The target is the PH domain of human docking protein 3, and the binder is an antibody Fv, with VH and VL each numbered sequentially.

Target: PIKDGILYQQHVKFGKKCWRKVWALLYAGGPSGVARLESWEVRDGGLGAAGDRSAGPGRRGERRVIRLADCVSVLPADGESCPRDTGAFLLTTTERSHLLAAQHRQAWMGPICQLAF

Starting design: VH: EVQLQESGPSLVKPSQTLSLTCSVTGDSRTLDFLSWIRKFPGNKLEYMGYIDFDGDTYYHPSLKSRISITRDTSKNQYYLQLNSVTTEDTATYYCASVNGTVWGAGTTVTVSS VL: DIVLTQSPATLSVTPGDSVSLSCRASQSVDPFLHWYQQKSHESPRLLIKYASSLVSGIPSRFSGSGSGTDFTLSINSVETEDFGMYFCQQWDVGLSTFGGGTKLEIK

Computed backbone of the complex, before any changes:
């Protein structure tokens, strides 16, 4: 991967907009695969639930992939409420829009645009 | 460039609280998570937990009742507190970036009467 | 919890030999498998991240391979400065764990 770090991804839970913290990897296209953004949910608030004898949730969420060939646009989203000390941006694909936030959004938007377009 | 340095006591008595400081110099924006790791005699490494830039913490389940990781962003310092220590807590303690690219020099703590 | 099993525990070699160190995970850790070197009285040094990505500044004689549960660190033509401990680490978006280590020592 050419970039890794924390992103926040907006989703709707019980009718409310929420931000989930993810660890993201940005890949350039090459022998290992297509240019893509992979992400896994980071669980907030420590490991309290991990003590459940039913094994609880896994150590990380499922891998999610956004293929950069599917991207239509990457734009700042300045009017969005987002986590403290982050900036939001909207990554639109042929299937859906992904509202993301990052501490340094241009550090993500720039490379994503270069790889997608 | 980021540098990390641990500081604190080298000797702590059983049942006391171990308190360590990790001081950060340089551009701290390259730290997504700040982790505490310890190395026991016999070269066994244990990941103790982490704190991220927004203050969320994650602790090893075996330490959850005794550990606290905190920070002071105005001082660029992170803190490890481990309560009710025993001789089994004798180790070299490191702070490190979660991606493993930056480590402190380590500080050896002995728990002994 | 994910358990990482490193083998062998000790590997005795002569400088110039090529070696492979094994790390086996109790469940898939893709792509979150990393390799460290630790020499006496030093902090761990990251060699390989995400199974096969060589860290900048690490000599090209080091390489990583594998996926899923089986991973290998290879050193082509061991040099005298390479002797020491080698650890694999799984790190994902939760707890990290380390393998028990392999000691690379001079024969």

The site spans target strands bearing Ile6, Tyr8, Lys21, Trp23 and Trp40, plus neighboring loops. All structures and binding outcomes here come from computation, with nothing measured in a lab. Each candidate is made from, and compared with, the best design so far, called the incumbent.

What happens with VH Tyr59 to Phe and VL Tyr50 to Phe? Tyr59 grazes target Leu47, while Tyr50 lies against target Pro1, Asp4 and Leu25 and hydrogen-bonds to Asp4 and Trp23.

Result: Predicted binding is greatly reduced, and no reliable pose emerges. Both hydroxyls are gone, and the hydrogen-bonding one at VL 50 is the likelier loss.

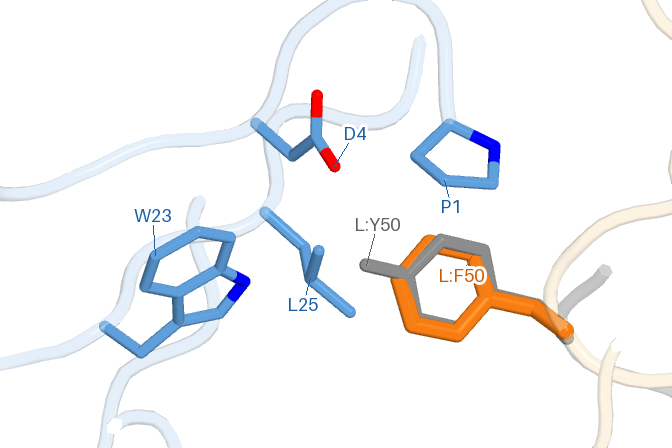
VL Tyr50 to Phe, with the old side chain gray, the new one orange, and target Pro1, Asp4, Trp23 and Leu25 blue. Only one of the repeated predictions is pictured each time, with dashes for its possible hydrogen bonds; some don't hold up in repeat predictions, and the text doesn't count them.

How about VH Phe53 to Ala with VL Val93 to Ala? Phe53 rests against target Ile6, Tyr8, Thr86 and Gln103, and Val93 against target Trp23, Val42 and Arg60.

Result: This is a poorer predicted binder. The alanines only brush target Gln103 and Arg59, respectively, probably being too small to fill the space. The pose shifts, and VH Asp56 loses its salt bridge to target Lys21.

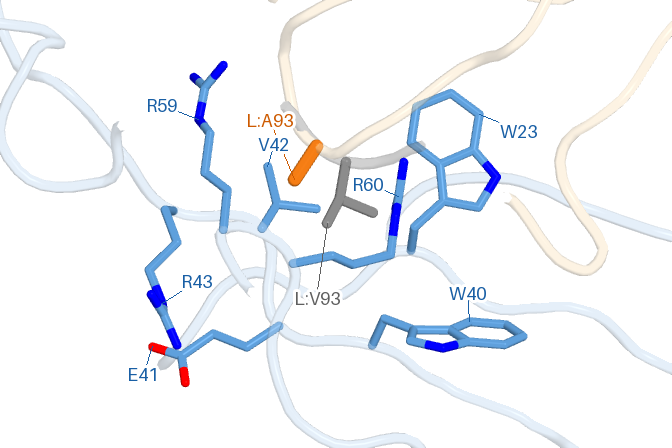
VL Val93 to Ala, with target Trp23, Val42 and Arg60 among the residues drawn.

What follows from VH Tyr58 to Phe and VL Tyr50 to Leu? Tyr58 contacts target Gly46, and Tyr50 bonds to target Asp4 and Trp23.

Result: The candidate scores far below the incumbent, with no dependable pose. Leucine offers neither ring nor hydroxyl, a plausible cause, though the VH mutation may contribute.

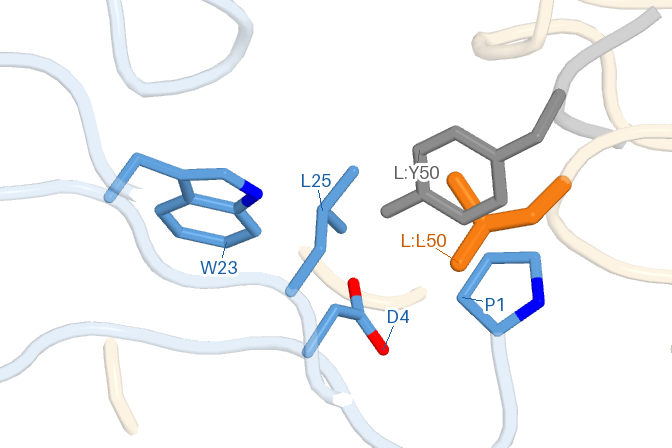
VL Tyr50 to Leu beside target Pro1, Asp4, Trp23 and Leu25.

Does it matter if VL Asp30 goes to Glu and VL Gly94 to Asp? Neither original residue touches the target consistently.

Result: Predicted binding is essentially unchanged, so the incumbent stays. In a shifted pose, Glu30 makes a backbone hydrogen bond with target Arg60 and Asp94 pairs with target Arg59. VL Ser28 loses its bond to Arg59, perhaps offsetting these gains.

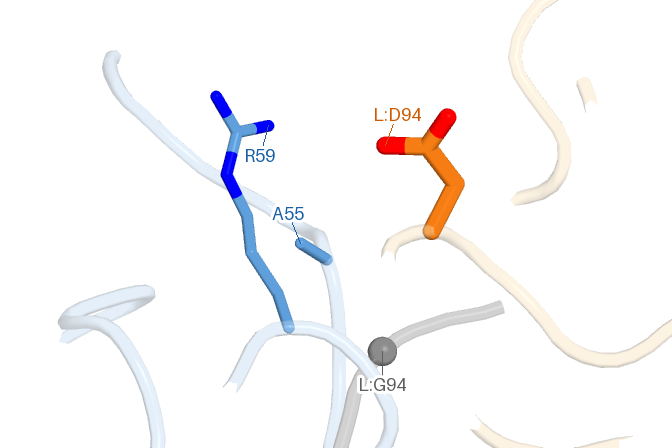
VL Gly94 to Asp near target Ala55 and Arg59, with the old binder laid onto the new pose.

What of VL Phe32 to Met with VL Val93 to Ala? Phe32 leans on target Trp40, and Val93 on target Trp23, Val42 and Arg60.

Result: The pair is predicted to diminish binding. Met32 still reaches Trp40, but Ala93 only skims target Arg59, and VL Ser28 again loses its bond. Thinner packing at VL 93 may explain both candidates with alanine there.

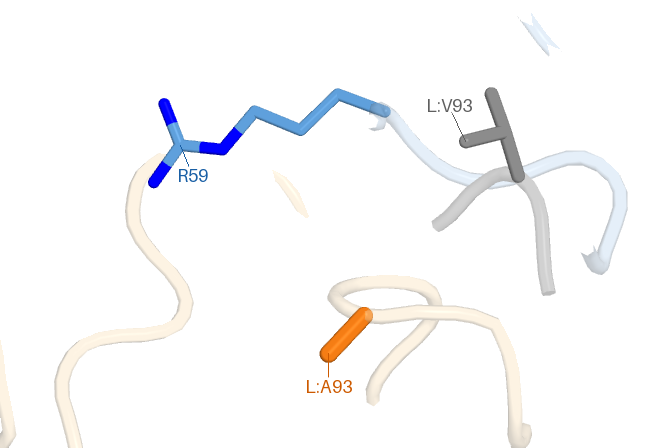
VL Val93 to Ala near target Arg59, with the old binder laid onto the new pose.

How do VH Tyr59 to Gln and VL Tyr50 to Lys fare? Tyr59 just reaches target Leu47, and Tyr50 sits among target Pro1, Asp4, Trp23 and Leu25.

Result: Predicted binding is sharply reduced and the pose is uncertain. Lysine could in principle pair with Asp4, but charge seems a poor substitute for a flat ring with a hydroxyl.

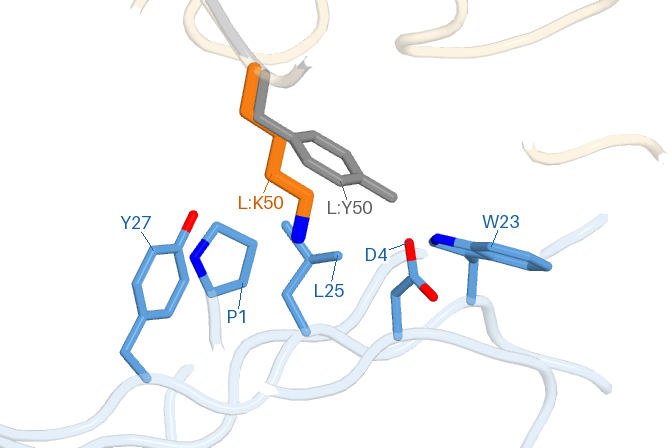
VL Tyr50 to Lys near target Asp4, Trp23 and Tyr27, with the variant laid onto the earlier pose.

What comes of VH Asp56 to Phe and VH Tyr58 to Asp? Asp56 forms a salt bridge with target Lys21, and Tyr58 touches target Gly46.

Result: The candidate scores about level with the incumbent, which stays. Phe56 grazes target Asp44, and Asp58 has no stable contact. The pose shifts, and new hydrogen bonds, from VH Asp32 to the target's Ile6 backbone and from VH Asn99 to target Asp4, may compensate.

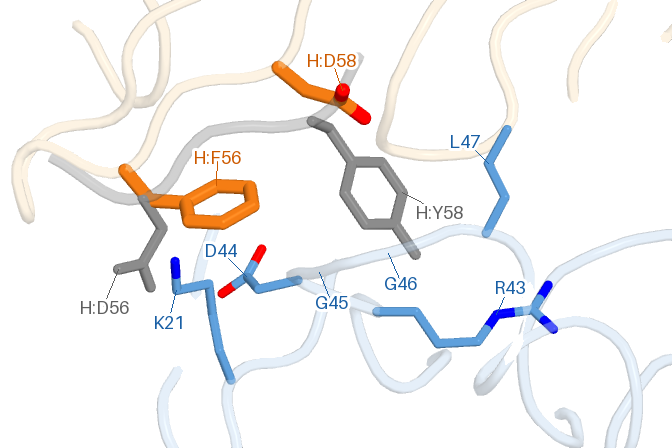
VH Tyr58 to Asp and Asp56 to Phe, with target Lys21 and Arg43 through Leu47.

And VH Phe53 to Met with VL Ser53 to Asn? Phe53 nestles among target Ile6, Tyr8, Thr86 and Gln103, while Ser53 brushes target Pro1.

Result: This is a much poorer predicted binder, lacking a trustworthy pose. The patch may prefer a ring, but alanine there kept a pose, so ring loss alone may not explain the drop.

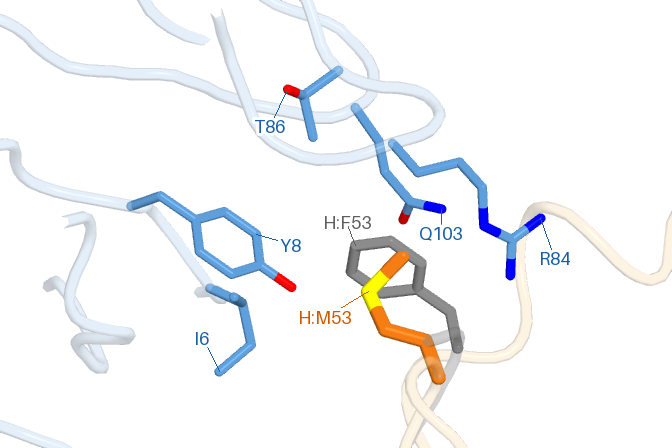
VH Phe53 to Met among target Ile6, Tyr8, Arg84, Thr86 and Gln103.

What do VH Val98 to Leu and VL Phe32 to Val do? The originals contact target Trp23 and Trp40, respectively.

Result: They are predicted to diminish binding severely, leaving no credible pose. Leucine may crowd Trp23, or valine may fall short of Trp40.

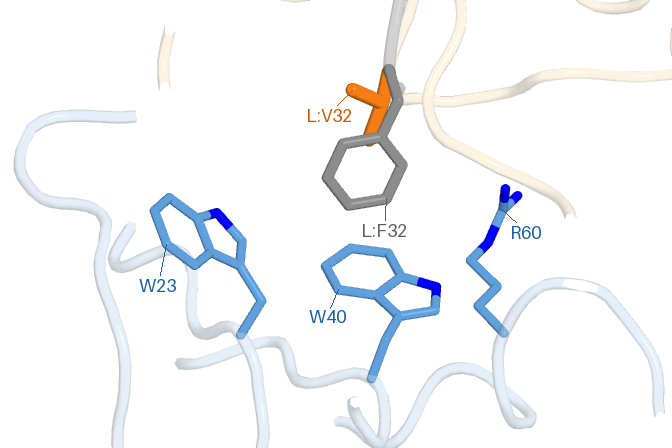
VL Phe32 to Val near target Trp23, Trp40 and Arg60, with the variant laid onto the earlier pose.

Where do VL Phe32 to Pro and VL Ser53 to Leu lead? Phe32 meets target Trp40, and Ser53 lightly touches target Pro1.

Result: The candidate scores far below the incumbent and cannot be placed reliably. Proline, like valine, lacks the reach of phenylalanine or methionine, though Leu53 could also be responsible.

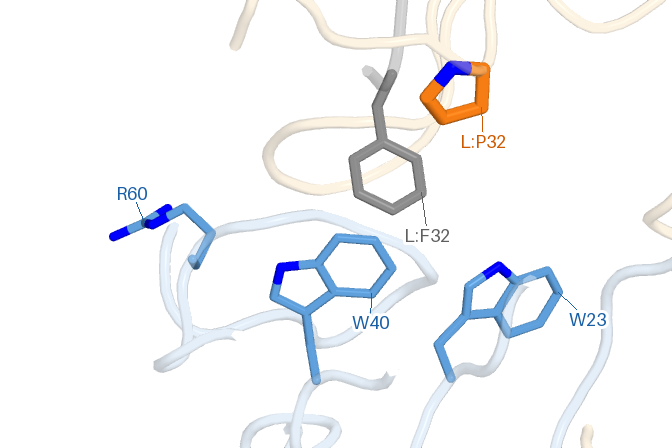
VL Phe32 to Pro beside target Trp23, Trp40 and Arg60.

What about VH Phe53 to Ile with VL Tyr50 to Phe? Phe53 covers the target patch around Ile6 and Tyr8, and Tyr50 bonds to target Asp4 and Trp23.

Result: Predicted binding is heavily reduced, again without a clear pose. The same outcome accompanies each Tyr50 replacement across different partner mutations, suggesting that its hydroxyl matters.

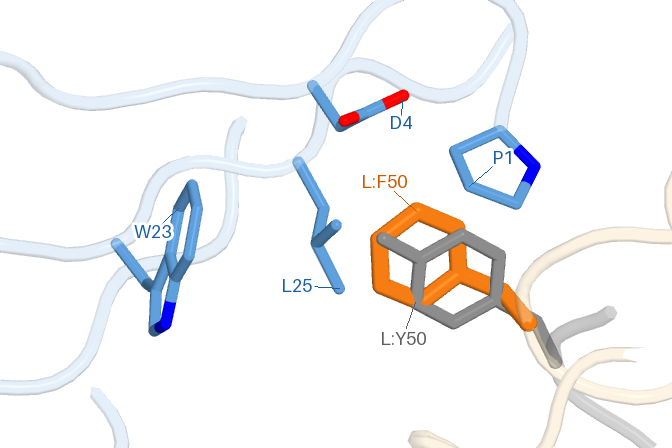
VL Tyr50 to Phe with target Pro1, Asp4, Trp23 and Leu25.

How does the design respond to VH Asn99 to Val and VL Gly94 to Pro? Neither original holds a lasting target contact.

Result: Predicted binding is improved, and both mutations enter the new incumbent. Val99 settles against target Trp23, and VH Arg29 gains a backbone hydrogen bond with target Gln103. Valine plausibly suits the nonpolar indole face, while Pro94, still without steady contact, may stiffen its loop.

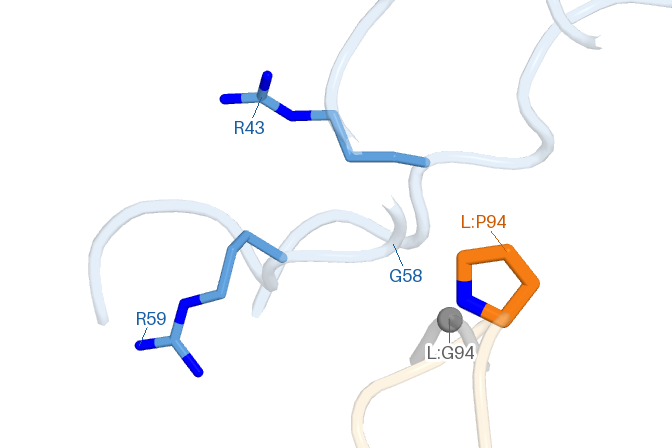
VL Gly94 to Pro near target Arg43, Gly58 and Arg59.

What is the effect of VH Asp32 to Ile and VH Asp54 to Tyr? Asp32 touches target Ile6. Asp54 hydrogen-bonds to target Tyr8, pairs with Lys21 and has a backbone bond with Arg84.

Result: A far poorer predicted binder emerges, its pose unresolved. A small acid likely suits the space by Lys21 and Tyr8 better than a bulky ring, although losing Asp32 may also count.

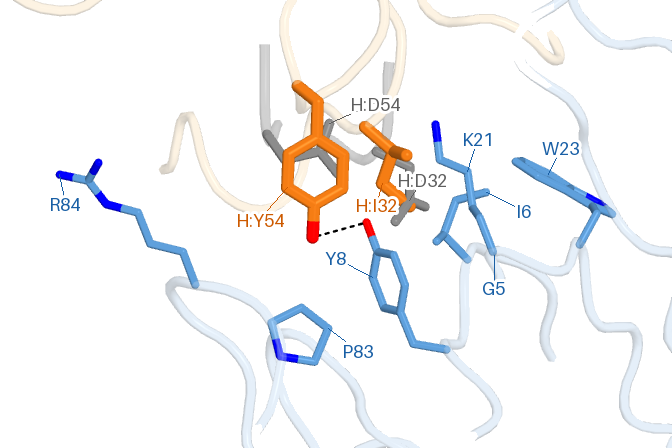
VH Asp54 to Tyr and Asp32 to Ile, with target Ile6, Tyr8, Lys21 and Arg84 among the residues drawn.

What happens with VH Arg29 to Lys and VL Trp91 to Tyr? Arg29 contacts target His104 and has a backbone bond with Gln103, while Trp91 lies against target Trp23.

Result: The candidate scores below the incumbent. Lys29 stays on His104, where the backbone bond moves too, but Tyr91 has no steady contact. The smaller ring probably leaves Trp23 less well covered.

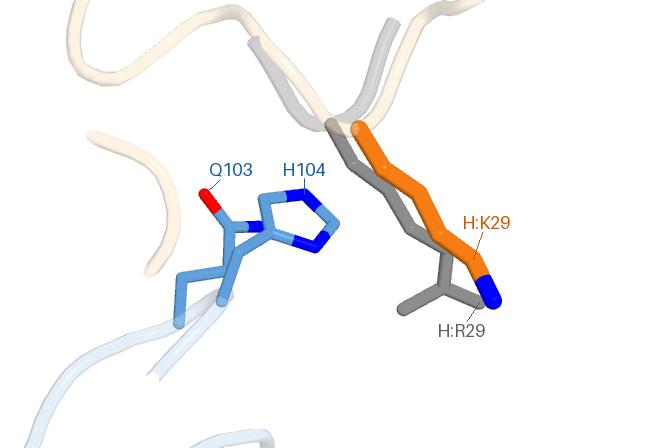
VH Arg29 to Lys beside target Gln103 and His104.

How about VH Phe33 to Leu and VL Val93 to Pro? In the incumbent, Phe33 touches target Ile6 and Trp23, and Val93 touches target Val42.

Result: The pair is predicted to boost binding and is carried forward. Leu33 keeps those contacts, and Pro93 reaches Trp23 as well as Val42. VH Leu31 replaces Arg29 in bonding to target Gln103, VH Asp32 bonds to Gln103 and the Ile6 backbone, and VH Arg71 no longer sits near like-charged target Arg84. Leucine may let its loop settle closer, while proline supplies packing that alanine could not.

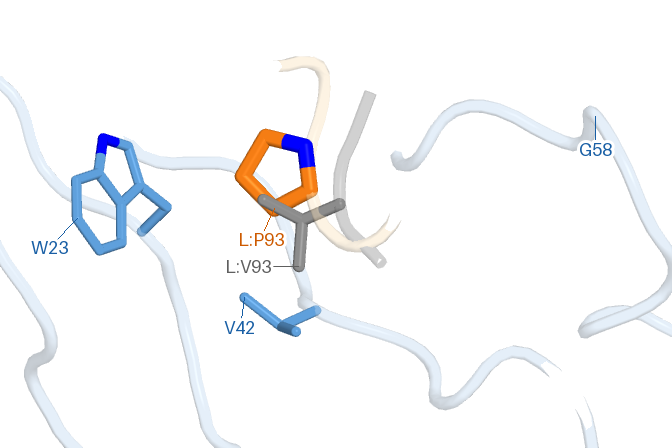
VL Val93 to Pro with target Trp23, Val42 and Gly58.

What comes of VH Val98 to Ser and VL Ser52 to Thr? Val98 rests on target Trp23, and Ser52 has no regular contact.

Result: This is a better predicted binder and becomes the incumbent. Ser98 still meets Trp23, and Thr52 remains out of steady contact. VH Asp32 gains target Gly5 but loses its Gln103 bond, and VH Leu33 leaves Ile6 and Trp23. These contacts do not readily explain the gain, though a preference for small residues at VH 98 would fit the leucine outcome too.

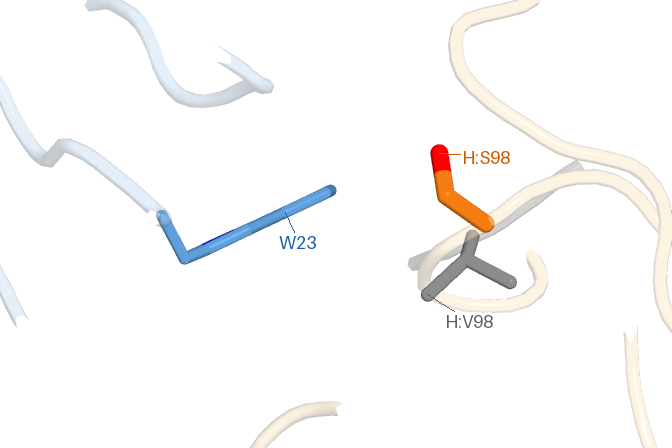
VH Val98 to Ser beside target Trp23.

This incumbent is the best design overall, far above the start in predicted binding and with a confidently modelled interface. It carries VH Phe33 to Leu, Val98 to Ser and Asn99 to Val, plus VL Ser52 to Thr, Val93 to Pro and Gly94 to Pro.

Final design: VH: EVQLQESGPSLVKPSQTLSLTCSVTGDSRTLDLLSWIRKFPGNKLEYMGYIDFDGDTYYHPSLKSRISITRDTSKNQYYLQLNSVTTEDTATYYCASSVGTVWGAGTTVTVSS VL: DIVLTQSPATLSVTPGDSVSLSCRASQSVDPFLHWYQQKSHESPRLLIKYATSLVSGIPSRFSGSGSGTDFTLSINSVETEDFGMYFCQQWDPPLSTFGGGTKLEIK

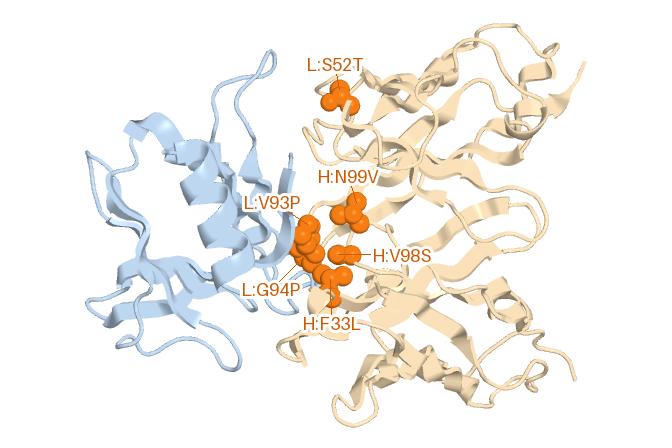
The whole final complex, target pale blue and binder pale orange, with side chains that differ from the start as orange spheres.

Because mutations come in pairs, individual roles remain inferences. The predictions favor tyrosine at VL 50, bonding to target Asp4 and Trp23, and phenylalanine at VH 53 against target Ile6 and Tyr8. Around target Trp23 and Trp40, they favor large aromatics at VL 32 and 91, a small residue at VH 98 and proline at VL 93, accompanied by VL Pro94, VH Val99 and VH Leu33. Aspartates at VH 52 and 54 meet target Lys21, with VH Asp56 apparently more dispensable, while VH Asp32 bonds to the target's Ile6 backbone. The predictions argue against removing the VL Tyr50 hydroxyl, trading those aromatics for smaller side chains, placing alanine at VL 93, or adding bulk at VH 54 or 98.